Researcher: A tryptophan on a helix marks this site on the target, a HicA family toxin from a type II toxin-antitoxin system.

The target sequence: MKPPLLSGNEIIHAFLRAGYIKVGQRGSHVKLFLPAEQITLVVPNHREVDRWTLKGILKDAGIPVEKFIQLLK

The starting minibinder, of 81 residues: MSDEEKIRRMEKIAAVAAEEISVEGASREELEEKYIDLLRALNRILNEAAIDSQPVFSARVDLQEAFLREVKEAIRELESS

A model of the two together, with the target as the first chain:
Amino acid sequence: MKPPLLSGNEIIHAFLRAGYIKVGQRGSHVKLFLPAEQITLVVPNHREVDRWTLKGILKDAGIPVEKFIQLLK
Amino acid sequence: MSDEEKIRRMEKIAAVAAEEISVEGASREELEEKYIDLLRALNRILNEAAIDSQPVFSARVDLQEAFLREVKEAIRELESS
């Protein structure tokens, strides 16, 4: 099943709600950090983020797609 | 390990990944897996760097973008055949 097409803003917002903080940016790429778990994520802030990129981000975060979708609300 | 050594590790991993996708016979799913595996490997090295390390973060971003371009090119060739 393909995840929906998401913008970088939507992805970043979901991770901010999960407790991540923005700790850097290079061009359109935003670095997020979760202090509790010491996890770093890199999210391209594009209007449409490749689903493979999102899949990699979710694997790094250690969360299933279903949980991530709940964070989008 | 210094930031320079971390960057060299990232570059070696990306170079190996790039060579692997240039081997004929790759399916769309194999290309997706290679990209995901690369991002995870690079992110593990990024996590070893200081949170404010600009050189390691820049390399992580640059290598992701370079490899994504290669993957998209490979998919275009696959879909054109």

How are mutations in the binder judged?

Modeller: The structures, and the verdicts on whether binding improves, weakens or holds, are computed rather than measured. Each candidate is built on and compared with the reference, the best design so far.

Researcher: What happens with S53E in a loop and F57L in helix 3?

Modeller: The candidate ranks far lower. Binder Phe57 originally nestles among target strand residues Gly24, Gln25, Arg26, Lys31 and Val42, while Ser53 only grazes target Lys31. The mutant cannot be placed reliably, so its contacts are unknown.

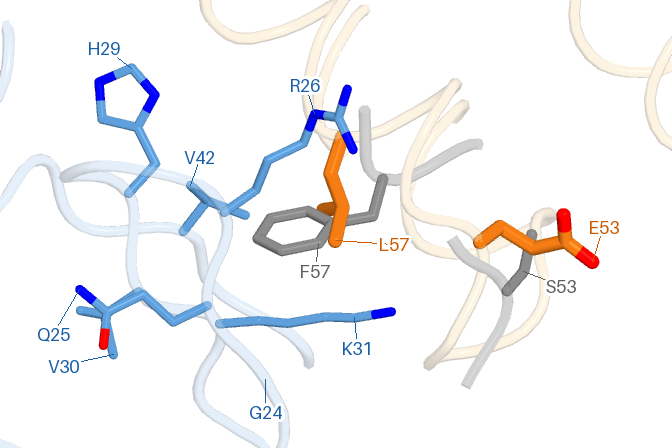
F57L and S53E near target Arg26, Lys31 and Val42, with old side chains gray, new ones orange and target residues blue. In every panel, a dashed line is a polar contact in that particular model; a bond that most other predictions lack is treated as absent in the text.

Researcher: And F57L alongside N43G and E65L?

Modeller: That underperforms badly in silico, again without a dependable binding position. Besides the ring, it removes the side chains of binder Asn43, which hydrogen-bonds to the target's Thr40 backbone and Asp60, and binder Glu65, which bonds to target His29.

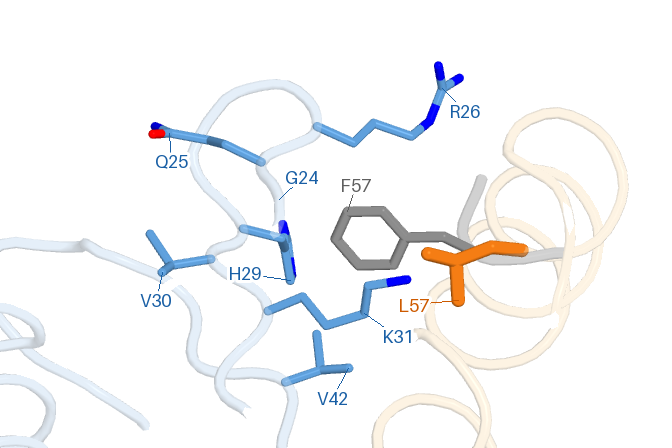
F57L, overlaid on the reference pose, near target Gln25, Arg26 and Lys31.

Researcher: What about F57W with V71L?

Modeller: It ranks much lower. The tryptophan occupies roughly the same patch, leaving target Gly24 and reaching target His29 and Val30, while binder position 71 loses touch with target Trp52. A larger ring may fit poorly, but either mutation could be responsible.

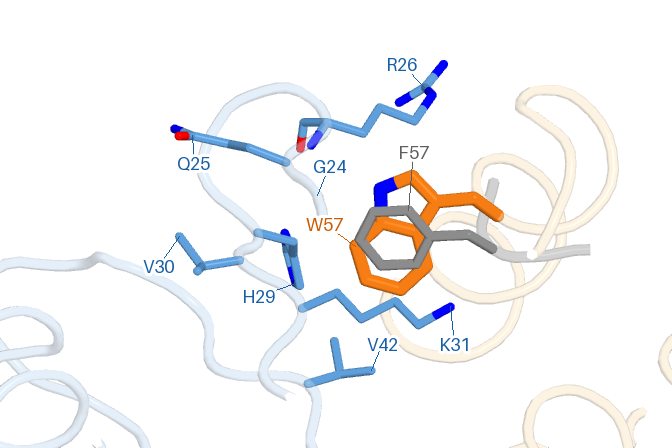
F57W among target Arg26, His29, Val30 and Lys31.

Researcher: How do I36K and L39R in helix 2 fare with R60K?

Modeller: They rank lower. Binder Arg39 gains a salt bridge to target Asp60 and a bond to the target's Val42 backbone, and both lysines preserve existing contacts. However, binder Arg40 and Asn43 lose their bonds to that aspartate, suggesting competition, and binder Tyr35 loses its bond to target Thr53.

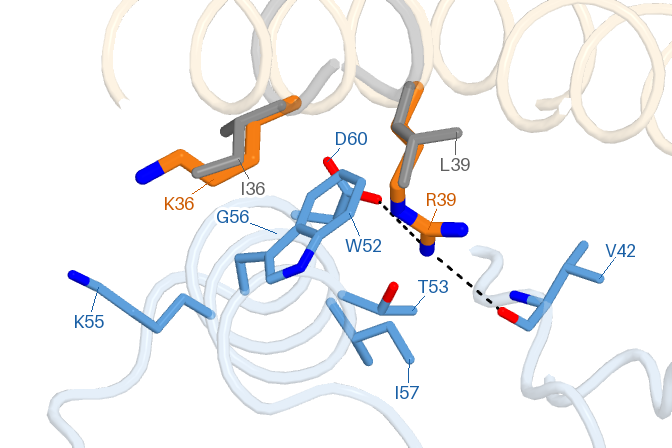
I36K and L39R beside target Val42, Lys55 and Asp60.

Researcher: Suppose the mutations are F57Y and V61T?

Modeller: The candidate ranks far lower, with no trustworthy placement. Both add hydroxyls where nonpolar groups meet the target, Val61 lying against target Arg26 and His29. Burying those hydroxyls may be costly.

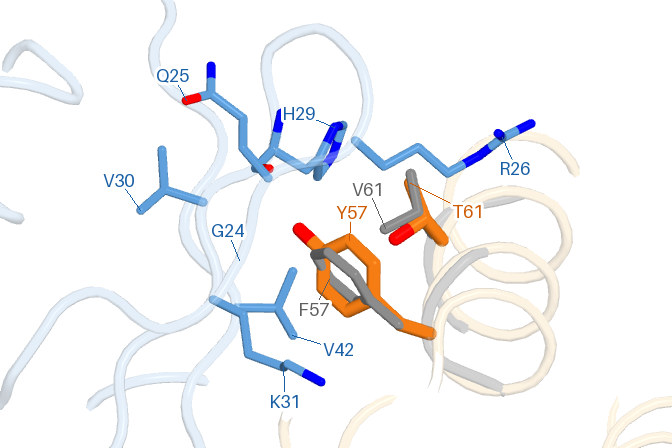
F57Y and V61T, overlaid on the reference pose, near target Arg26 and His29.

Researcher: And E32G with N47Q, both in helix 2?

Modeller: This pair strongly outperforms the start in silico and becomes the reference. Binder Gln47 keeps the backbone hydrogen bond to target Thr40, exchanging the side-chain bond for packing. Glycine nearly vacates the contact with target Trp52, which binder Arg28 now meets, so removing the glutamate may make useful room.

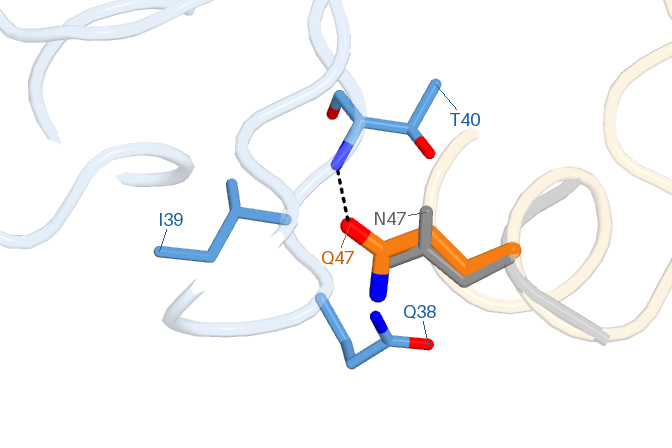
N47Q beside target Gln38, Ile39 and Thr40.

Researcher: What comes of L39S, N43L and A50T?

Modeller: They rank far lower, and the complex is too uncertain to interpret. Binder Leu39 and Ala50 merely brush the target in the reference. Asn43 is the likelier loss, since a leucine side chain cannot reproduce its hydrogen bonds to target Thr40 and Asp60.

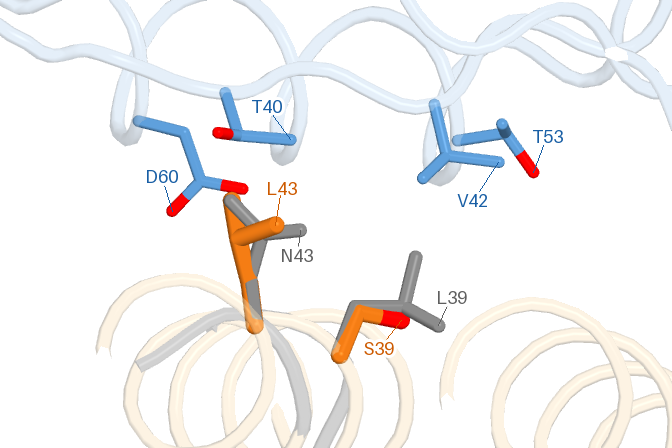
N43L and L39S, overlaid on the reference pose, near target Thr40, Thr53 and Asp60.

Researcher: How about V23T, R40H and I51L?

Modeller: The candidate ranks higher, and all three carry forward. Binder His40 hydrogen-bonds to target Asp60 in place of a salt bridge, probably easing the repulsion between arginine and target Lys59. That lysine now pairs with binder Asp37, although binder Asn43 loses its bond to target Asp60. In the loop, Leu51 preserves the contacts with target Val23, Phe33 and Lys31. Binder Thr23 makes no lasting contact.

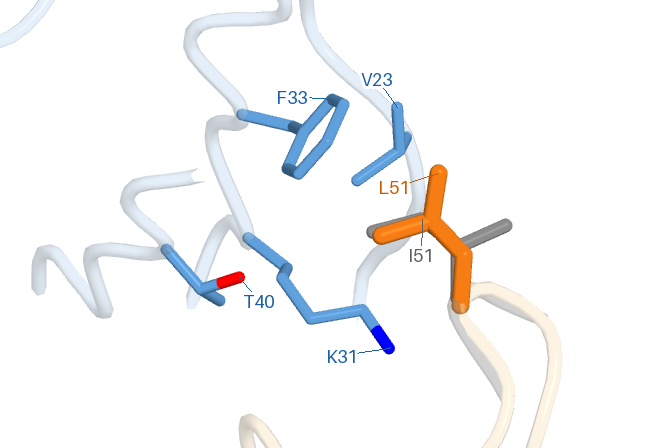
I51L beside target Val23, Lys31 and Phe33.

Researcher: What do H40N and D62N do?

Modeller: Together they underperform in silico. Binder Asn40 keeps the histidine's contacts, but neutralising binder Asp62 removes its salt bridge to target Arg26, plausibly the main cost. The bridge from binder Lys72 to target Asp50 also goes.

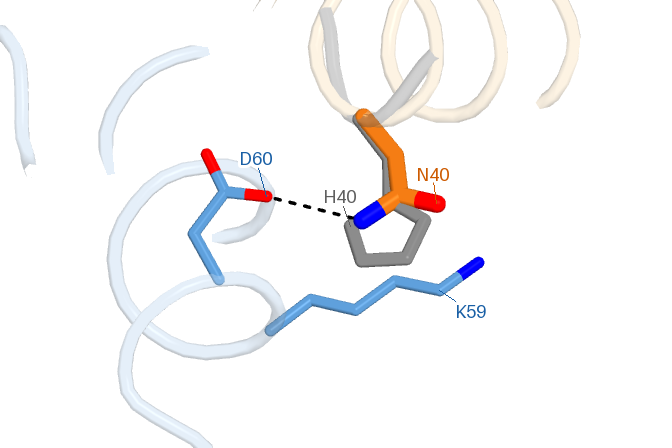
H40N beside target Lys59 and Asp60.

Researcher: And K34A, I36V and S58N?

Modeller: These rank higher, giving a new reference. The smaller Val36 retains target Trp52 and Lys55 and adds target Gly56. Binder Asn58 rests against target Arg26 without serine's hydrogen bond, and Ala34 stays off the interface. Elsewhere, binder Gln54 bonds to the target's Gln25 backbone, and binder Glu29 replaces Arg28 and Ile75 against the tryptophan. The gain may come from this overall adjustment.

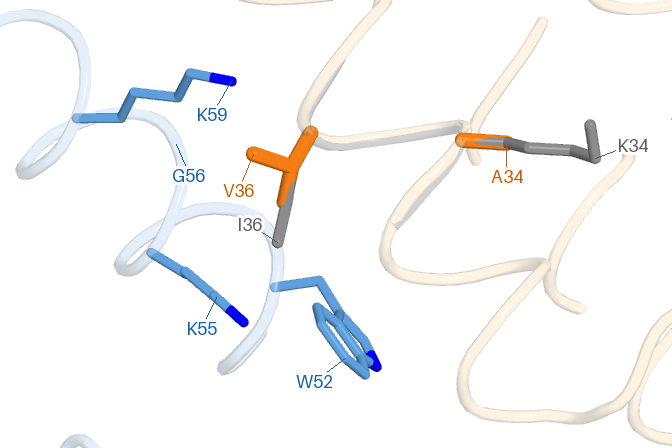
I36V and K34A with target Trp52, Lys55 and Gly56.

Researcher: Where do E33D, L46Y and F57E land?

Modeller: They rank far lower. Binder Glu57 forms a salt bridge with target Lys31 but abandons the ring's other contacts, and Tyr46 reaching target Lys31 and Val42 apparently cannot compensate. Binder Asp33 still pairs with target Lys55 but leaves target Trp52.

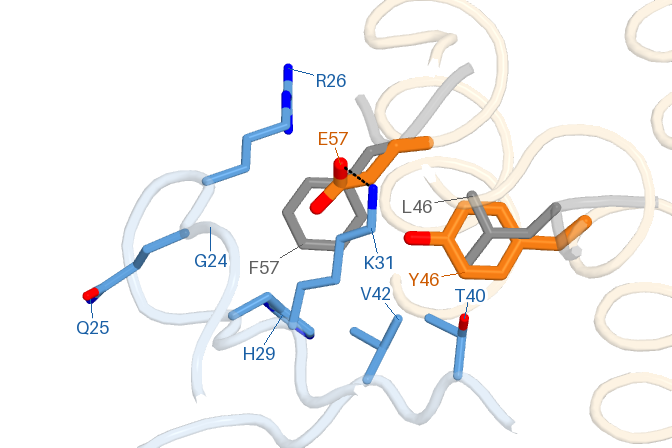
F57E and L46Y near target Lys31, Thr40 and Val42.

Researcher: What about G32K with R44K?

Modeller: It underperforms the reference in silico. Binder Lys32 reaches target Trp52, while binder Glu29 loses that contact and Val36 loses target Lys55 and Gly56. Binder position 44 has no stable partner either way, so crowding near the tryptophan seems plausible.

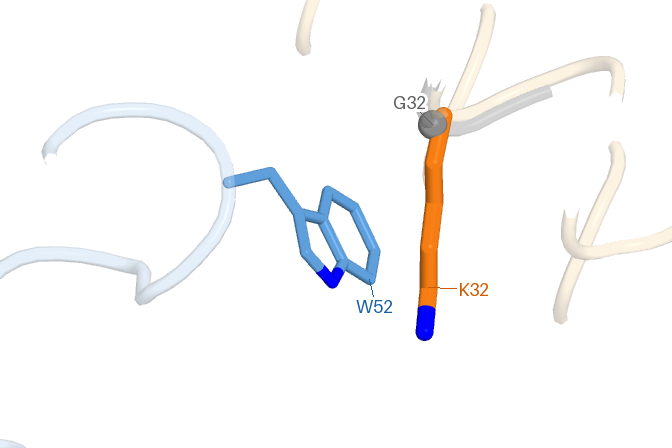
G32K beside target Trp52.

Researcher: And R8A, S22R and E48A?

Modeller: The ranking is essentially unchanged, and the reference stays. None of these binder positions consistently touches the target before or after.

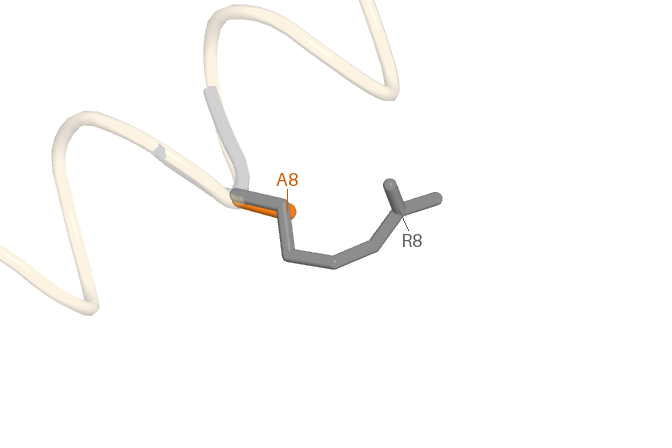
R8A, with no target residue close enough to draw.

Researcher: How do E24S, L63T and Q64Y compare?

Modeller: They rank much lower. Binder Tyr64 turns glancing contacts into packing against target His29 and a hydrogen bond to target Thr53; the other two remain off the interface. Binder Val36 and Gln54 lose target Gly56 and Gln25, respectively, but the contacts do not clearly explain so large a drop.

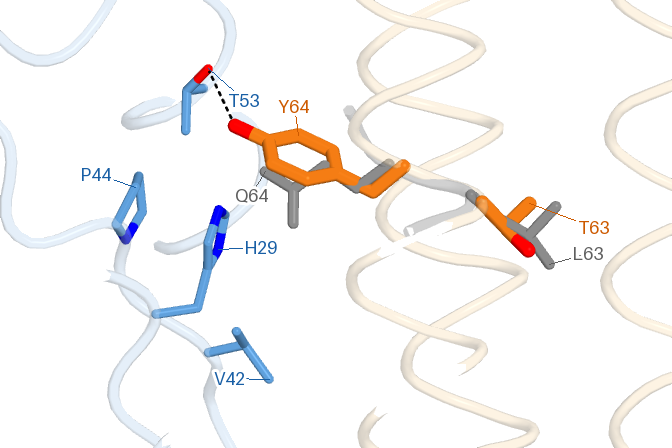
Q64Y and L63T with target His29, Val42 and Thr53.

Researcher: What follows from Y35W, V36G and H40N?

Modeller: The candidate underperforms heavily in silico. Binder Trp35 and Asn40 still hydrogen-bond to target Thr53 and Asp60, but Gly36 gives up all of valine's packing on the target helix. Binder Asp37 also loses target Lys59. New hydrogen bonds elsewhere seem insufficient to offset this.

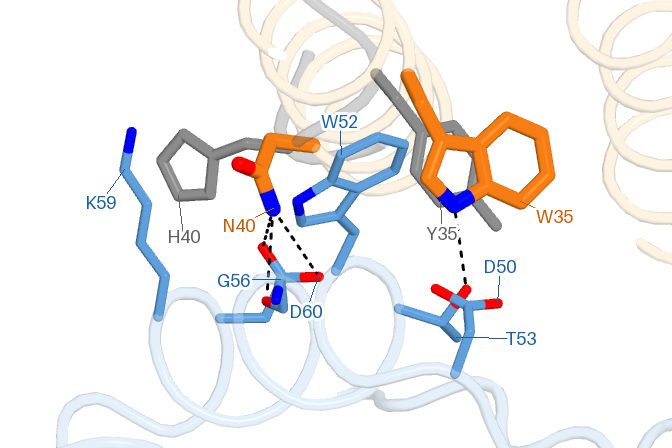
Y35W and H40N near target Trp52, Thr53 and Asp60.

Researcher: And E29H, V61Y and L68E?

Modeller: That set ranks far lower. Binder His29 only skims target Trp52, and Tyr61 adds bulk against target Arg26 and His29 without finding new partners. Binder Glu68 puts charge where leucine sat, and Gln54 loses its hydrogen bond. Any of these could contribute.

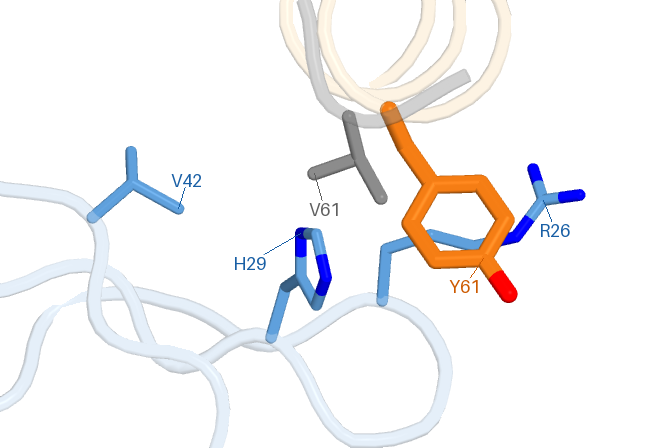
V61Y beside target Arg26, His29 and Val42.

Researcher: What happens with A26L, Q54E and E65I?

Modeller: The result ranks lower. Binder Glu54 lacks the amide donor of glutamine and loses the target's Gln25 backbone. Binder Ile65 touches target His29 but cannot hydrogen-bond to it. With Leu26 off the interface, those missing bonds are the likely cause.

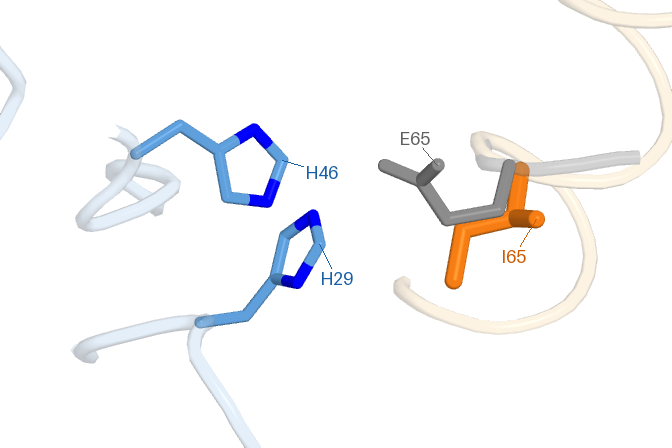
E65I beside target His29 and His46.

Researcher: How about G32K, Y35F and A50P?

Modeller: In silico, they underperform by a wide margin. Binder Phe35 keeps its packing but lacks the hydroxyl that bonds to target Thr53, and Lys32 again replaces binder Glu29 at target Trp52. Binder Pro50 makes no lasting contact, though it might strain the loop.

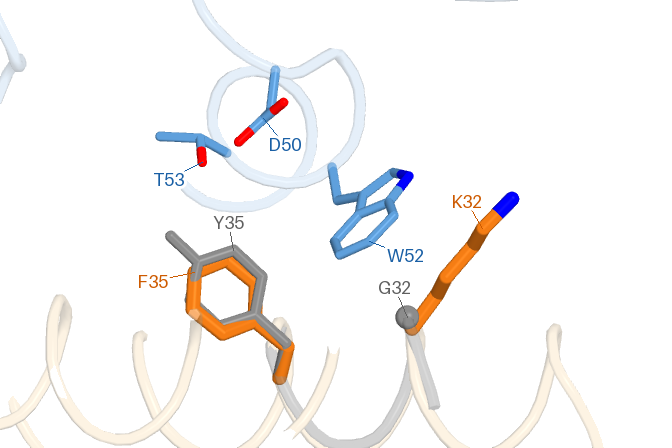
Y35F and G32K near target Trp52 and Thr53.

Researcher: Which design is best overall?

Modeller: The one carrying V23T, E32G, K34A, I36V, R40H, N47Q, I51L and S58N. It ranks far higher than the start, with a confidently predicted interface.

Its sequence: MSDEEKIRRMEKIAAVAAEEISTEGASREELGEAYVDLLHALNRILQEAALDSQPVFNARVDLQEAFLREVKEAIRELESS

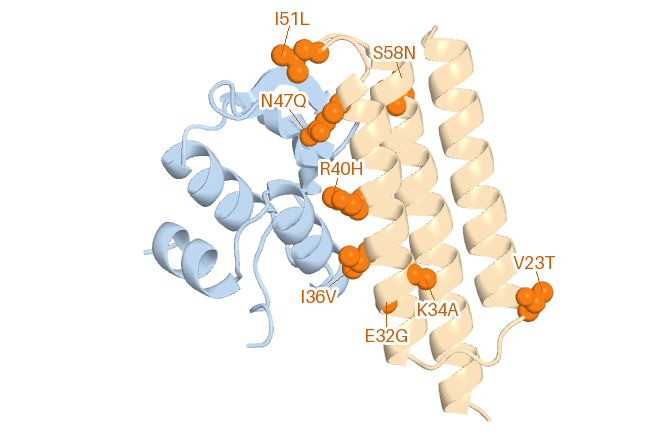
The final complex, with the target pale blue, the binder pale orange and side chains that differ from the start as orange spheres.

Researcher: What does this target want from a binder?

Modeller: The mutations come in groups, so individual preferences are inferences. On the target strands, the predictions favor phenylalanine at binder position 57, with aliphatic side chains at 46, 51 and 61. They favor binder amides at 43 and 47 for the target's Thr40 backbone, and at 54 for its Gln25 backbone, plus carboxylates at 62 and 65 for target Arg26 and His29.

Around target Trp52, they favor binder Tyr35 with its hydroxyl, a compact Val36 and room at position 32. Acidic binder residues at 33 and 37 complement target Lys55 and Lys59, while histidine at 40 bonds to target Asp60 without arginine's persistent charge.

The predictions disfavor replacing binder Phe57, stripping those polar groups, adding bulk at binder positions 32, 61 or 64, and gaining a salt bridge at the expense of established packing and hydrogen bonds.